User: Which surface does this 85-residue minibinder cover on the archaeal bifunctional protein FolD?

Target: MTAKEINGRKIASELKIKIAKEVEGLKSKYKKTPKITTIIIGNDSSSELYLRLRDKACNEVGIISNHLEFKEDITEKKVLENISNLNNDKNVHGILIQLPLPAHLSQTKLINAIDSRKDVEGLHPYNIGKTLNGDEYIVPITPLSVLTILEHEKTELKGKNVVIINHSNHVGKPLAALMLNRNATVTICHVFTKDLKKHTMTADVLISATGINKLINSDFIKNGATIIDVGIINTKDGICGDVDYKSTIIKAGKITPVPGGVGPVTVACSLINMIKTFKNCVDENE

Starting binder: MDFLKEIKKLLKQVSKAIKNGDSKKVLKLLGRANKLEKRAEKEIDDREEYNQFESYLYVLLLRVQLYFKFYASDEFRRRRRRRRR

Reply: It covers the target helix bearing L49, Y50 and R52, and reaches loops around P100, I232 and P259, mainly through its own second and third helices. All structures and binding outcomes here are computed, with no experiment behind them.

User: Do you estimate that D45K, R63K and Q65H together strengthen, weaken or preserve binding?

Reply: They strengthen it, by this prediction. Binder K63 loses the arginine's hold on target I232, H65 keeps a backbone hydrogen bond with target Y50, and binder position 45 stays off the interface. These contacts don't explain the gain. The variant becomes the incumbent, the best design so far and the basis for the next comparison.

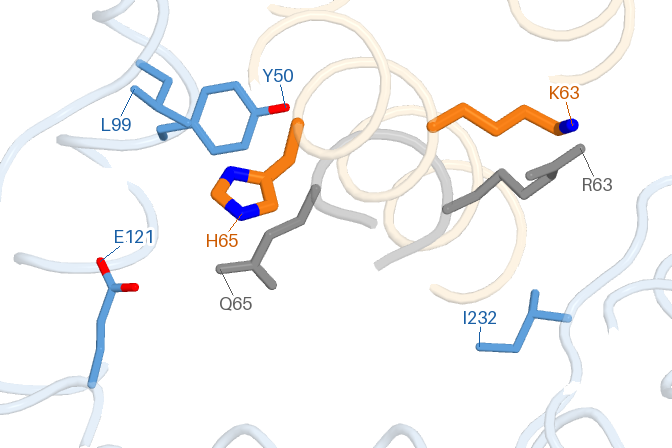
R63K and Q65H near target Y50, E121 and I232, with old side chains gray, new ones orange and target residues blue. The close-ups each come from a single predicted structure, whose polar contacts are dashed; the text counts only contacts that most of the models share.

User: Tell me whether the L27Y, K38Q variant gains or loses affinity.

Reply: It loses a great deal of predicted affinity. In the incumbent, L27 rests against target S46 and P100, and K38 pairs with target E48. The variant cannot be placed reliably, so crowding by tyrosine and a missing charge pair are only possible causes.

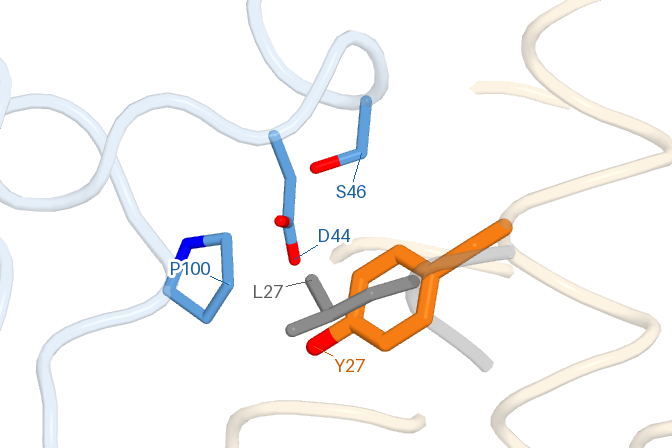
L27Y beside target D44, S46 and P100.

User: What's the binding outcome of N34L, S55D and F76G?

Reply: No meaningful predicted shift, so the incumbent stays. Binder L34 still touches target E48 and L49 but gives up hydrogen bonds to E48 and R52. Binder D55 forms a salt bridge with target R9, while position 76 makes no lasting contact either way. The loss and gain may cancel.

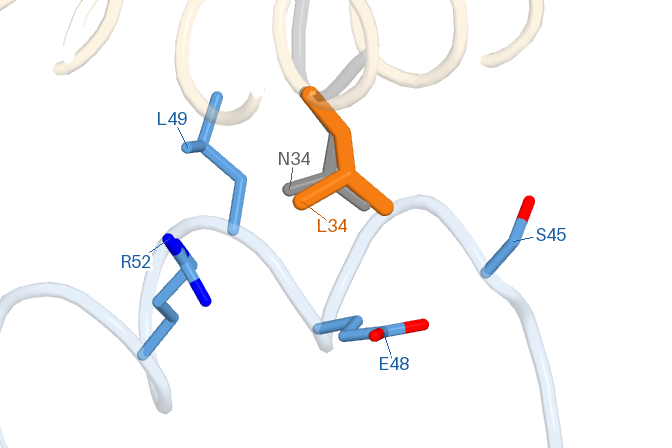
N34L among target E48, L49 and R52.

User: What is your estimate for L11F with Y58I?

Reply: Stronger predicted binding, and both are carried forward. Binder L11 only grazed target N234, whereas F11 lies against I232, I233, N234 and I239. Binder I58 trades tyrosine's hydrogen bond to target T266 for nonpolar contact with V267. Fuller packing plausibly helps, though neither substitution is tested alone.

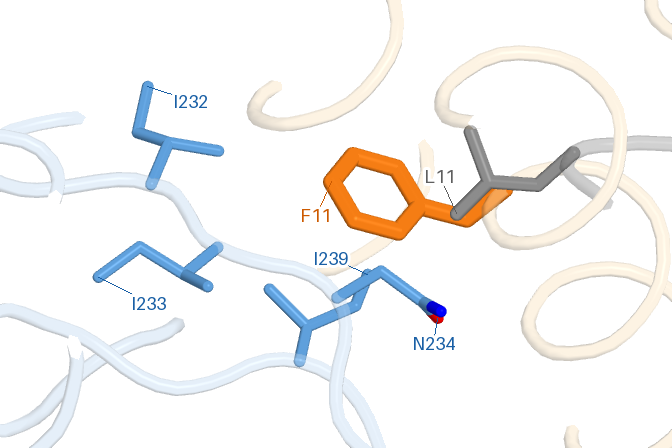
L11F against target I232, I233, N234 and I239.

User: Does the G31K, E37H, S55D variant gain or lose affinity?

Reply: It gains predicted affinity and becomes the incumbent. Where glycine offered no contact, binder K31 pairs with target D44 and lies along S45 and S46. Binder D55 keeps serine's contact with target P259 and adds a salt bridge to R9. H37 replaces a salt bridge to target R52 with a hydrogen bond. Since S55D also appeared in a neutral variant, the benefit may depend on its companions.

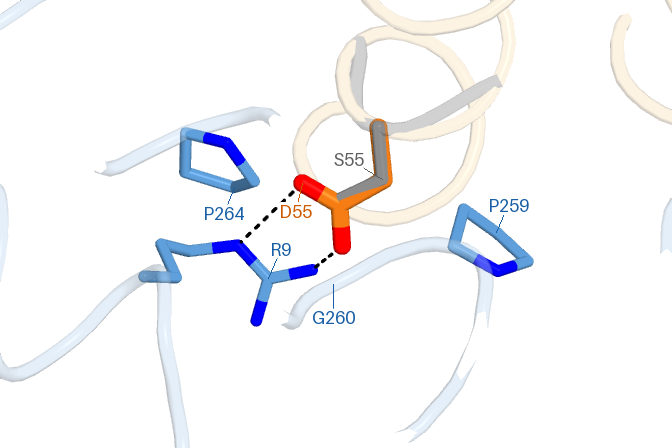
S55D near target R9, P259 and G260.

User: What's the outcome of L27S, L57W and H65V?

Reply: A large reduction in predicted binding. The incumbent's L27 touches target S46 and P100, its L57 meets target L49, and its H65 hydrogen-bonds with target Y50 and E121. No dependable arrangement emerges for the variant. Serine offers less packing, tryptophan needs more room and valine lacks a polar side chain, so any could contribute.

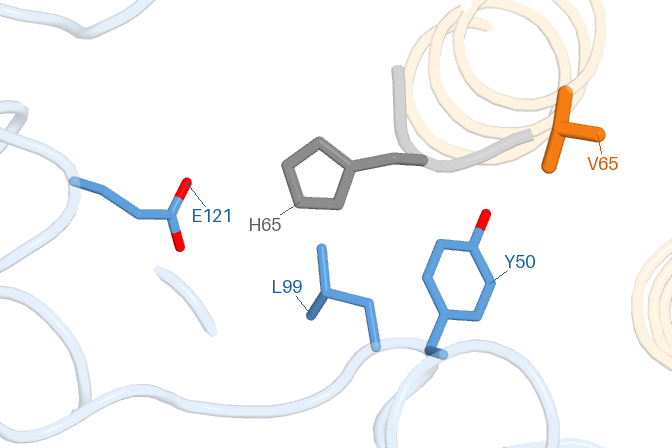
H65V near target Y50, L99 and E121, with the variant laid onto the earlier design's pose.

User: Would N51G, V59L and F76G strengthen, weaken or preserve binding?

Reply: Preserve it, by this prediction, and none is kept. Binder G51 loses asparagine's packing against target R9 but retains the backbone hydrogen bond. L59 meets target I232, I239 and P259 just as valine did, suggesting room for either aliphatic side chain. Binder position 76 again has no steady partner.

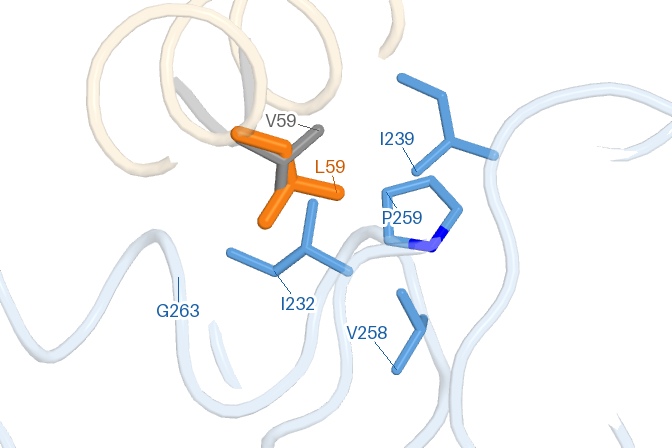
V59L among target I232, I239 and P259.

User: Tell me whether binder substitutions Y50A and L61G raise or lower affinity.

Reply: Predicted affinity falls sharply. Binder L61 sat against target L49 and Y50, which glycine hardly reaches. The binder's own Y50 only brushed target K56, and alanine loses even that. Glycine probably leaves a hydrophobic gap and may loosen the helix, although Y50A could share the blame.

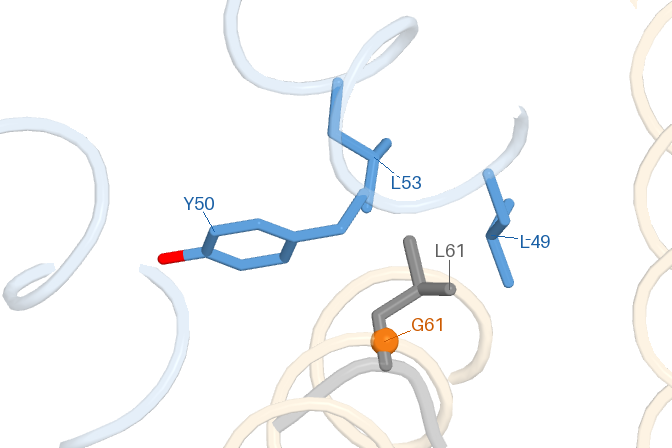
L61G opposite target L49, Y50 and L53.

User: What happens to binding with N34K and F70T?

Reply: A predicted reduction. Binder K34 exchanges hydrogen bonds to target E48 and R52 for a salt bridge with E48, while binder K38 loses its own bridge to that residue. T70 drops phenylalanine's contact with target H170. The lysines may compete for one partner, and the lost ring may also matter.

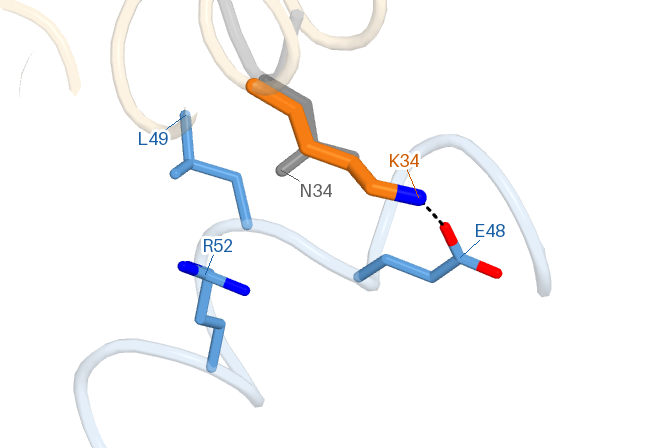
N34K beside target E48, L49 and R52.

User: Could you estimate the effect of F11Q, L30M and I58V?

Reply: Much weaker binding, as modelled. Binder Q11 touches target I239 and makes a backbone hydrogen bond with N234, but loses the ring's contacts with I232 and I233. The shorter V58 scarcely reaches target G263 and V267, while M30 meets target Y50 as leucine did. Thinner hydrophobic packing is the likely cost.

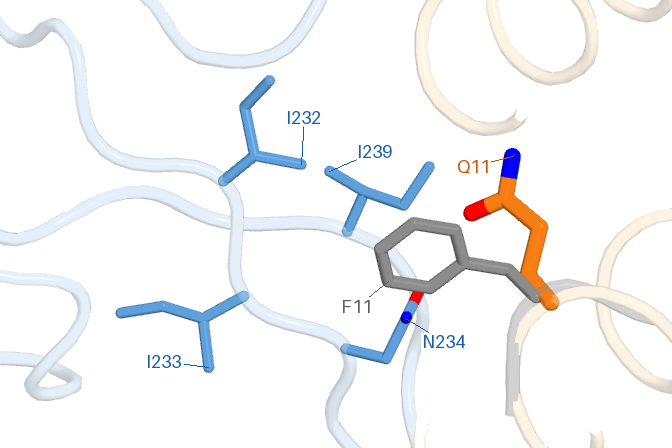
F11Q against target I232, I233, N234 and I239.

User: Does the K12D, I58M, L61F variant gain or lose affinity?

Reply: It loses heavily in the prediction. Binder D12 hydrogen-bonds to target N234 where lysine packed, and M58 keeps target V267 but loses G263. F61 retains leucine's contacts and adds target L53. Elsewhere, binder K31 loses its bridge to target D44. The new shapes may shift the fit, but the contacts don't clearly explain so large a drop.

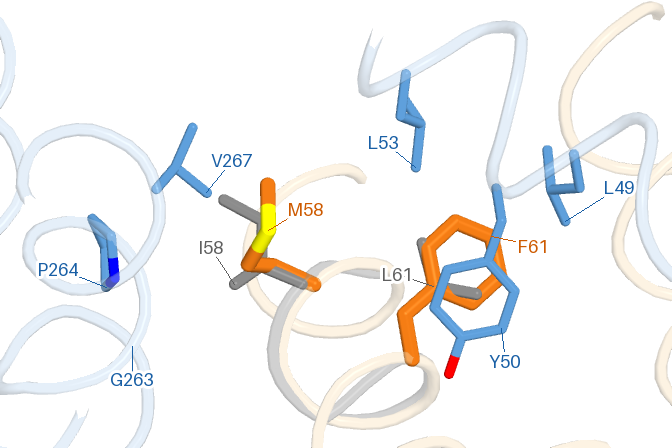
L61F and I58M near target L49, Y50, L53, G263 and V267.

User: What's the binding outcome of S15N, E41F and Y50N?

Reply: A large predicted reduction. Binder E41 formed salt bridges with target R52 and K56, and phenylalanine finds no steady partner. Binder position 15 still only skims target N234, and N50 loses tyrosine's faint touch on target K56. Removing an acid from this basic patch is a plausible cause, though it isn't isolated.

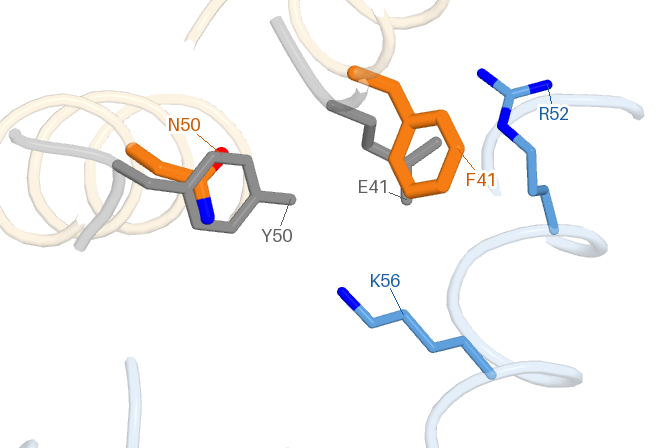
Binder E41F and Y50N near target R52 and K56.

User: Do V59L and K69M strengthen, weaken or preserve binding?

Reply: They are predicted to preserve it, and the incumbent stands. Binder L59 again matches valine's contacts. M69 loses lysine's salt bridge to target E121 but keeps the packing against L99 and L123 and the backbone hydrogen bond with Q107. A long side chain may matter more than charge here.

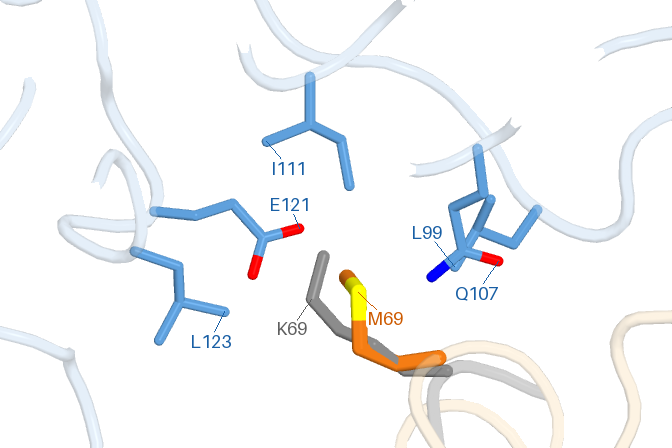
K69M among target L99, Q107, E121 and L123.

User: Tell me whether the E41I, L61Q, K63V variant gains or loses affinity.

Reply: It loses substantial predicted affinity. Binder I41 cannot form glutamate's bridges to target R52 and K56. Q61 loses target L49 and brings a polar amide against target Y50 and L53. V63 still touches target I232 but lacks the hydrogen bond to its backbone that K63 makes in the current incumbent. Each loss could contribute.

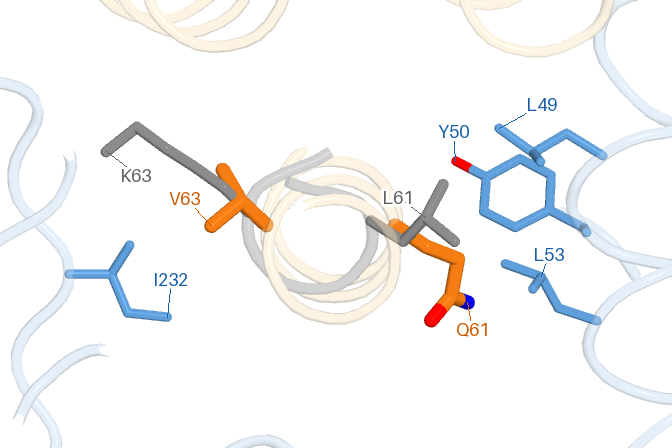
L61Q and K63V near target L49, Y50, L53 and I232.

User: Which design comes out best overall?

Reply: The incumbent carrying L11F, G31K, E37H, D45K, S55D, Y58I, R63K and Q65H. It is predicted to bind far better than the start, with a confidently modelled interface.

Its sequence: MDFLKEIKKLFKQVSKAIKNGDSKKVLKLLKRANKLHKRAEKEIKDREEYNQFEDYLIVLLLKVHLYFKFYASDEFRRRRRRRRR

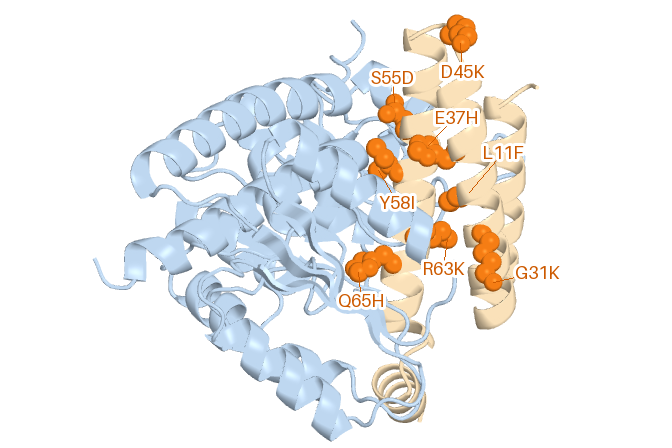
The final complex, with the target pale blue, the binder pale orange and side chains that differ from the start as orange spheres.

User: What does this target want from a binder?

Reply: The predictions favor well-fitted hydrophobic side chains: binder F11 on the target loop from I232 to I239, I58 against target G263 and V267, L61 on target L49 and Y50, and probably L27 by target P100. Around these they favor complementary charges, with binder K31 facing target D44, E41 facing target R52 and K56, and D55 facing target R9. Binder position 59 appears to accept valine or leucine, and position 69 lysine or methionine.

Because the substitutions come in groups, these individual preferences are inferences. With that caution, the predictions argue against glycine, glutamine or phenylalanine at binder position 61, a polar residue at 11, valine or methionine at 58, lysine at 34, and a hydrophobic replacement for the acid at 41.